The starting design is a 67-residue minibinder that rests its first and fourth helices, along with nearby loop residues, against an ASCH domain-containing protein from Proteus.

Target sequence: MKKIIISIKPKYVQKIYDGNKVIELRKSIGLSFKQNNKMYIYSSSPKKAITGHAYIDKIEQVSKDEIKQYYLDKIAISNEELENYLIDGKKGMMIWLKNIVEYKKPITLAKLKETGFTAPQSYCYVSDALNLLLDENT

Starting binder sequence: SVDAEDEAQLRAFFDNDADFELFKNSKMSPEEFYLFMKAGGGSSSLANMDPNMVEDLLELMEMVRSQ

In silico complex, binder last:
Amino acid sequence: MKKIIISIKPKYVQKIYDGNKVIELRKSIGLSFKQNNKMYIYSSSPKKAITGHAYIDKIEQVSKDEIKQYYLDKIAISNEELENYLIDGKKGMMIWLKNIVEYKKPITLAKLKETGFTAPQSYCYVSDALNLLLDENT
Amino acid sequence: SVDAEDEAQLRAFFDNDADFELFKNSKMSPEEFYLFMKAGGGSSSLANMDPNMVEDLLELMEMVRSQ
Repeated sequence: MKKIIISIKPKYVQKIYDGNKVIELRKSIGLSFKQNNKMYIYSSSPKKAITGHAYIDKIEQVSKDEIKQYYLDKIAISNEELENYLIDGKKGMMIWLKNIVEYKKPITLAKLKETGFTAPQSYCYVSDALNLLLDENT
Repeated sequence: SVDAEDEAQLRAFFDNDADFELFKNSKMSPEEFYLFMKAGGGSSSLANMDPNMVEDLLELMEMVRSQ
């Protein structure tokens, strides 16, 4: 099962490491988003680095109404941010995070590009070359 | 079930049920359908999809059709 690199905006990444965000919300996810798979956290612009990792605890598909009522705090978004993200009637994919690790030295985009990596908009899978680099530097 | 999870996961890639039903009723291959949708045949959200997600989309389409 291929490991994941997930792009998250820096302000939400910081909330993951502070312990204030334990769910990542997406509209859609790939086939390797399974319990216990490893996700490297790529903190997007302006940070542009892999700053840590988490493991998938579980995946739940939930209604927008359920997210509003029960999960905004755990996702660490406002009601307005949710309204701008999901249209009415659309369900969200909740990725529950566990075993979160923040790296002391982030791995920069410049370093990652040595493997042919390009920063994904949403997510990508770890190539064999990138996996070697990540194993050596994390 | 696995079949129901695969269908739900595929539905998540579409903005609405109409576009998903268009896929289910189409005789186009998954790649042909993706290119059709990207060219404006349905939801515009596929035109802006992260290219890294396309392989997962195509594989889900194959899995759902083989059910």

All structures and binding outcomes here come from computational prediction, not measurement.

On the binder's first helix, Gln9 hydrogen-bonds to the backbone of target Ile29 and Gly30, while Ala12 and Phe13 lie against target Ser28. The backbones of binder Ala12 and Phe14 bond to target Lys90. From a binder loop, Asp50 reaches the backbone of target Gln121 and Ser122. Along the fourth helix, Asn52, Met53 and Asp56 meet the target strand running from Tyr123 to Tyr125, and the binder's Glu59, Leu60 and Met63 gather around target Leu31. Each step makes one replacement in the running best, initially this design.

Step 1 is D50N, which likely loses heavily on binding against the running best. Binder Asp50 hydrogen-bonds to the backbone of target Gln121 and Ser122, but with asparagine the complex cannot be placed reliably. The side chains are similar in size, which suggests that the charge or hydrogen-bond-accepting ability of the carboxylate matters.

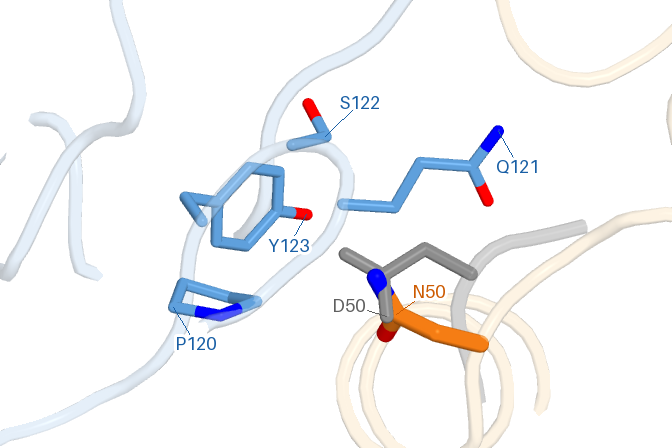
D50N beside target Pro120 to Tyr123, with the old side chain in gray, the new one in orange and target residues in blue. These views use one predicted model apiece and draw its polar contacts as dashes; a bond that most other predictions lack is treated as absent in the text.

Step 2 makes the change A12E, and the predicted verdict is strongly destabilizing for binding. Binder Ala12 sits against target Ser28 with its backbone bonded to target Lys90. The variant has no trustworthy bound arrangement to inspect, but a long, charged side chain may fit poorly where a methyl group sat.

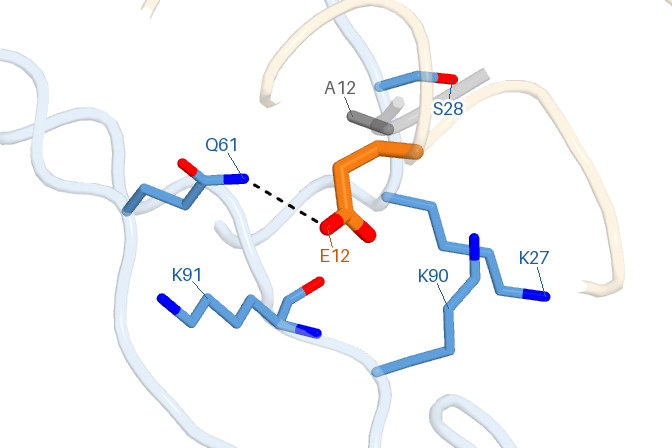
A12E among target Lys27, Ser28, Gln61, Lys90 and Lys91.

In step 3, following D50T, predicted affinity decreases relative to the running best. Threonine touches target Pro120 and bonds to the backbone of Tyr123, giving up aspartate's bonds to Gln121 and Ser122. Binder Asn52 gains contact with target Tyr125, but the first helix loses hydrogen bonds to target Gly30 and Lys90. The binder seems to settle differently, in an unfavorable trade.

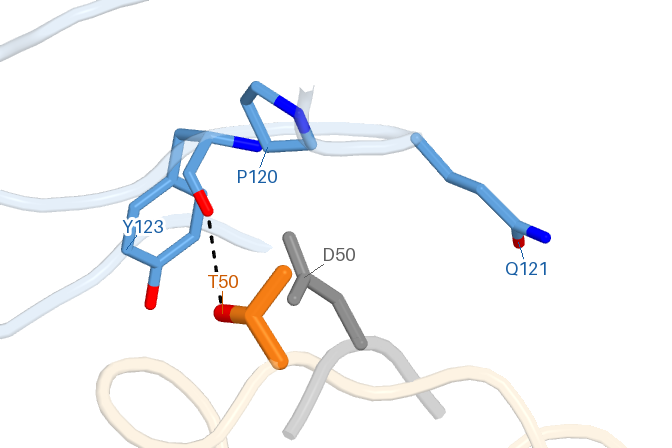
D50T near target Pro120, Gln121 and Tyr123, with the old binder laid onto the new pose.

Step 4 evaluates S45D, and this binder is predicted to bind far more strongly than the running best. Neither serine nor aspartate at this loop position keeps a steady contact with the target. Elsewhere, binder Asp50 now touches target Pro120, binder Asn52 lies against target Tyr125 and bonds to its backbone, and binder Met53 leaves target Ser28. The effect is presumably indirect, through loop shape or longer-range electrostatics. S45D is carried forward.

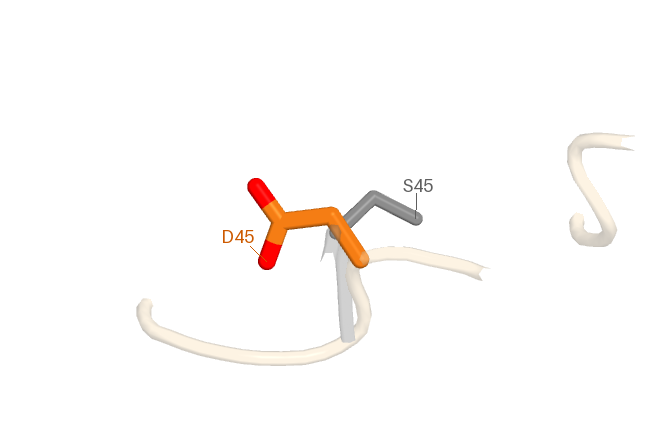
S45D in its binder loop, with no target residue close enough to be drawn.

Against the new running best, F14M in step 5 likely loses by a wide margin. Binder Phe14, just past the first helix, bonds to target Lys90 through its backbone, and the methionine variant finds no dependable placement. Methionine has the same backbone, so that contact alone does not explain the loss.

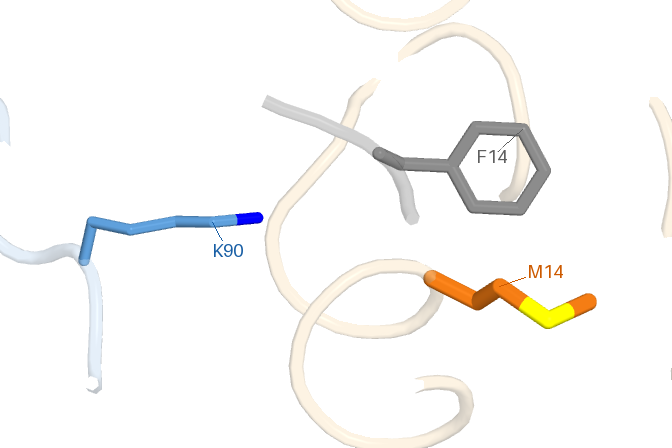
F14M near target Lys90, with the variant laid onto the earlier design's pose.

The change in step 6 is M53F, and the computed verdict is severely destabilizing for binding. Binder Met53 rests on target Tyr123, whereas phenylalanine leaves the binding mode uncertain. A rigid ring may not fit a space that flexible methionine can adapt to.

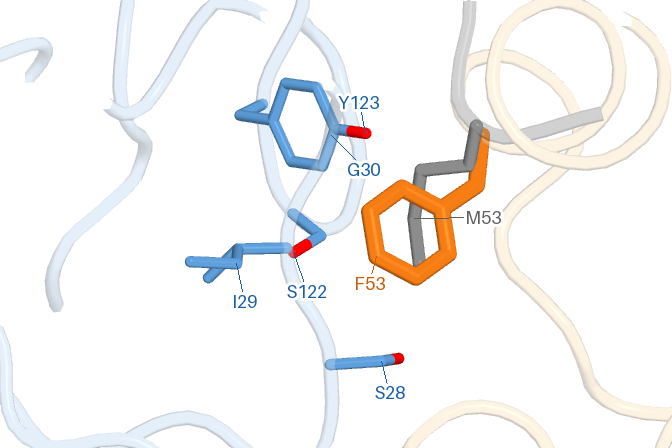
M53F amid target Ser28, Ile29, Gly30, Ser122 and Tyr123.

With F14D in step 7, expected affinity falls sharply from that of the running best. Again no reliable complex emerges, so the fate of the backbone bond to target Lys90 is unknown. Since both a hydrophobic and a charged substitute fare badly, the ring of binder Phe14 may help hold the local backbone in shape.

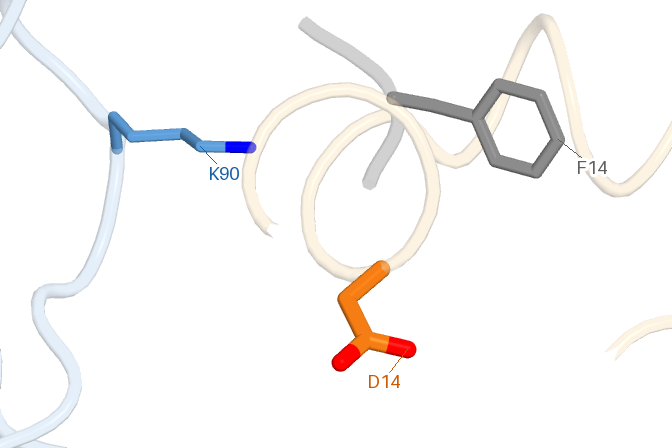
F14D near target Lys90, with the variant superimposed on the earlier design's pose.

Step 8 evaluates N52D, giving a binder modelled to bind more strongly than the running best. Like asparagine, aspartate at this fourth-helix position lies against target Cys124 and Tyr125 and bonds to the Tyr125 backbone. The contacts are unchanged, but a charged acceptor plausibly makes the same hydrogen bond stronger. N52D is carried forward alongside S45D.

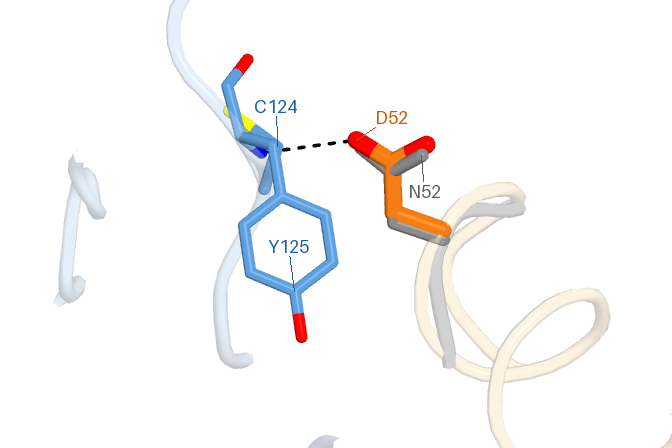
N52D beside target Cys124 and Tyr125.

In step 9, E59W likely loses on binding to this updated running best. Tryptophan touches target Leu31, as glutamate did, but binder Met63, a helical turn away, loses its own contact with that leucine. The bulky ring may displace its neighbor, and a new salt bridge between binder Glu5 and target Lys34 apparently does not compensate.

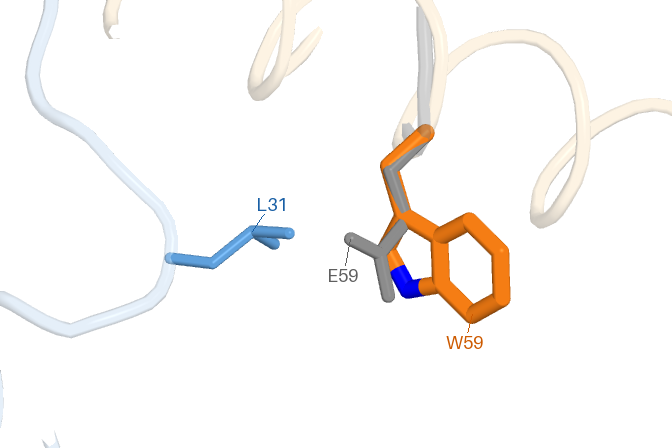
E59W beside target Leu31.

Step 10 brings the change M53I, predicted to be strongly destabilizing for binding. In the running best, binder Met53 touches target Ser122 and Tyr123, while isoleucine reaches only Tyr123. Binder Asp56 also loses its hold on target Leu31, and binder Gln9 its packing against target Ile29. Together with the phenylalanine result, this suggests that the site needs a long, unbranched side chain and that hydrophobicity alone is insufficient.

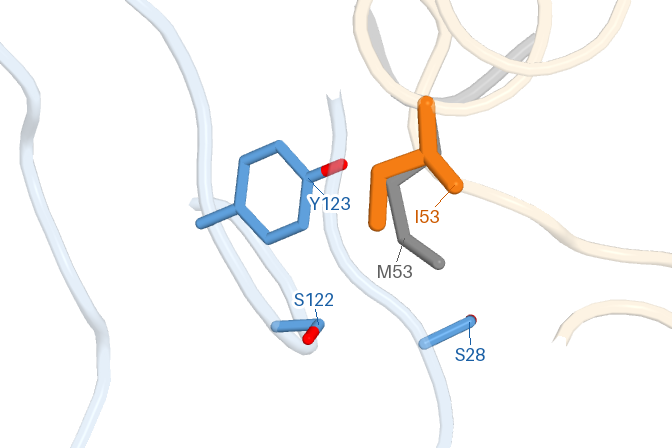
M53I with target Ser28, Ser122 and Tyr123.

After F13L in step 11, computed affinity drops far below that of the running best. Binder Phe13 covers target Ser28 and Ile29, and the leucine variant cannot be positioned with confidence. Leucine is still hydrophobic, so the missing ingredient is probably the broad, flat face of the ring.

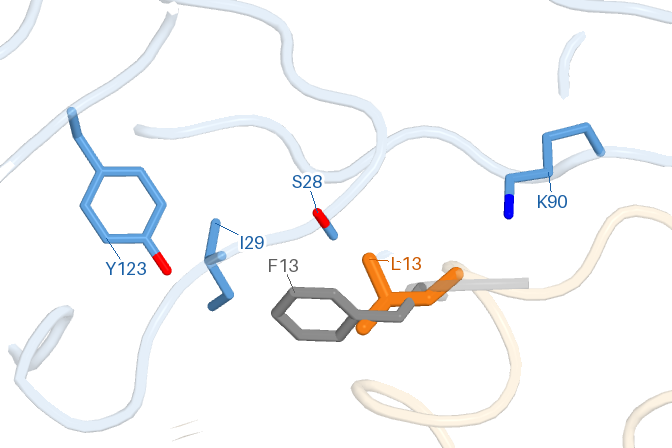
F13L near target Ser28, Ile29, Lys90 and Tyr123, with the variant laid onto the earlier design's pose.

Step 12 evaluates E59N, and this binder is expected to bind more weakly than the running best. Glutamate reaches target Leu31, but the shorter asparagine makes no lasting target contact. Hydrogen bonds from binder Gln9 and Asp56 to the backbone of target Gly30 and Leu31, respectively, also disappear. Glutamate may offer enough reach without tryptophan's bulk, although its charge, which both replacements remove, could matter too.

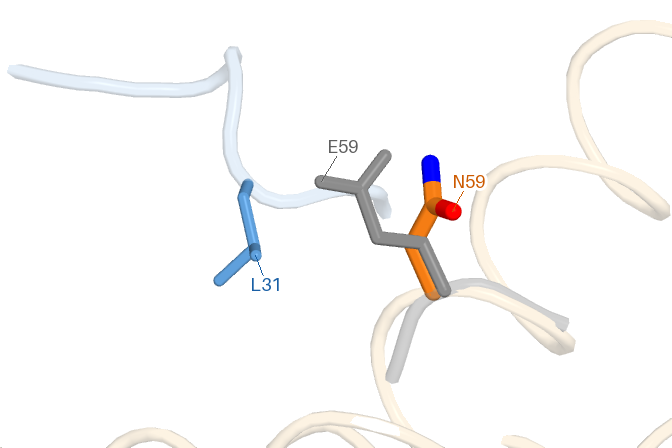
E59N beside target Leu31.

Against the running best, A12L in step 13 likely loses a great deal on binding. Leucine keeps alanine's contacts with target Ser28 and Lys90 and adds one with Met93. However, binder Gln9 and Phe13 no longer pack against target Ile29, and binder Met63 leaves target Leu31. As with glutamate here, the extra volume may keep the helix from seating closely. A new contact can cost more than it brings.

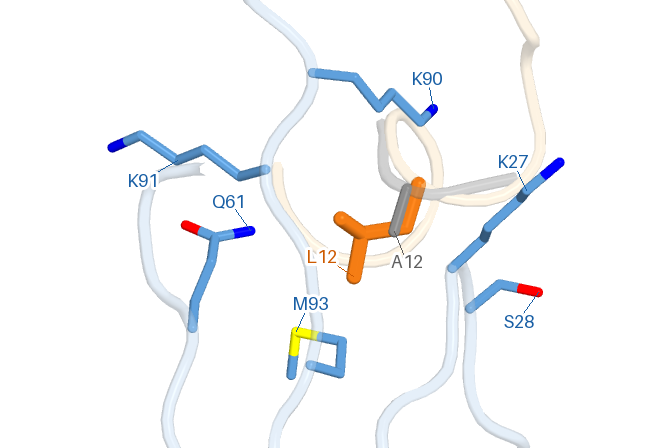
A12L among target Lys27, Ser28, Gln61, Lys90, Lys91 and Met93.

For step 14 the change is D56T, and the modelled verdict is greatly destabilizing for binding. Binder Asp56 ties separate stretches of the target together, hydrogen-bonding to the Leu31 backbone and to Tyr123 and Tyr125. Threonine retains only the contact with target Gly30, and packing by other binder residues on target Ile29 and Leu31 is lost too. A neutral hydroxyl on a branched side chain seems unable to support the carboxylate's network.

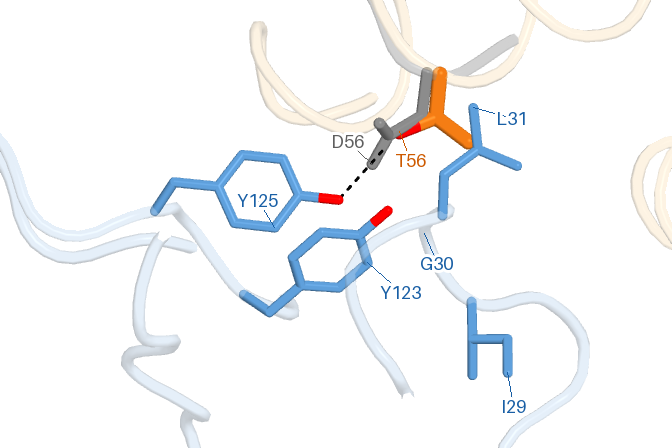
D56T with target Ile29, Gly30, Leu31, Tyr123 and Tyr125.

Step 15 repeats D50N, now with S45D and N52D present, and predicted affinity decreases steeply from the running best. Here binder Asp50 nestles against target Pro120 to Ser122 and bonds to the backbone of Gln121, Ser122 and Tyr123. Asparagine keeps only the Tyr123 bond, and binder Asp52 loses touch with target Cys124. Consecutive backbone NH groups often cradle an anion, which would explain why both asparagine and threonine fall short.

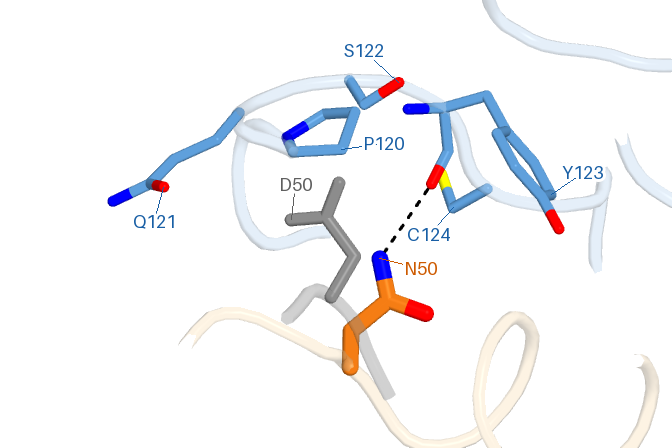
D50N alongside target Pro120 to Cys124.

Step 16 evaluates D52I, and this binder is predicted to bind far more weakly than the running best. Isoleucine keeps the packing on target Cys124 and Tyr125 and extends it to Tyr123, but its side chain cannot bond to the Tyr125 backbone. Binder Asp56 also loses its bond to target Leu31, and binder Met53 its contact with target Ser122. With aspartate ahead of both asparagine and isoleucine, a strong acceptor appears to matter more here than added nonpolar surface.

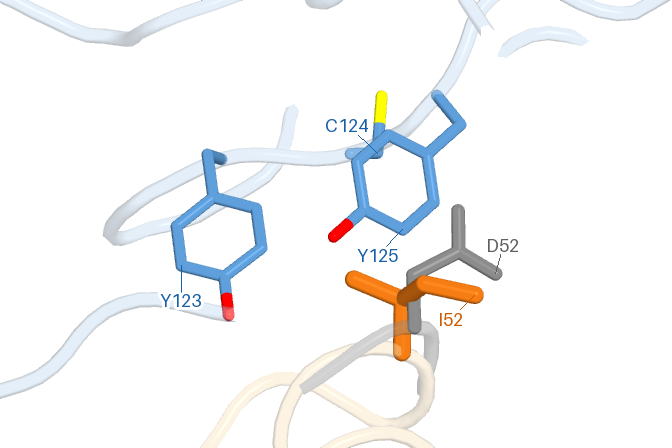
D52I beside target Tyr123, Cys124 and Tyr125.

The best design overall carries S45D and N52D. Its interface is modelled with confidence, and it is predicted to bind far better than the starting design.

Final binder sequence: SVDAEDEAQLRAFFDNDADFELFKNSKMSPEEFYLFMKAGGGSSDLANMDPDMVEDLLELMEMVRSQ

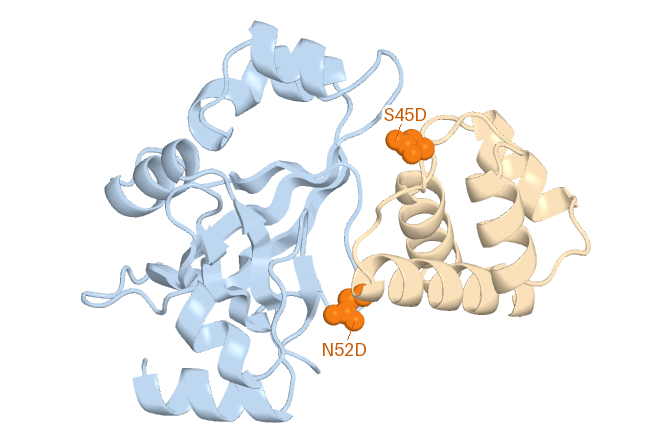
The whole final complex, with the target in pale blue, the binder in pale orange and the side chains from S45D and N52D as orange spheres.

For this target, the predictions favor aspartates placed against backbone groups. Binder Asp50 engages target Gln121 to Tyr123, binder Asp52 bonds to target Tyr125, and binder Asp56 links target Leu31 with Tyr123 and Tyr125. Every neutral alternative tried at these positions fares worse. Aspartate is also favored at binder position 45, apparently through an indirect effect.

Around these polar anchors, the predictions favor closely matched shapes on the binder: a small alanine at 12, phenylalanine rings at 13 and 14, and a flexible methionine at 53. Binder Glu59, Leu60 and Met63 cover target Leu31, and binder Gln9 holds the backbone of target Ile29 and Gly30, though of these only position 59 is varied, with glutamate preferred. The changes to avoid are neutralizing the carboxylates, enlarging position 12, removing either ring, putting a branched or aromatic residue at 53, and making position 59 shorter or much bulkier.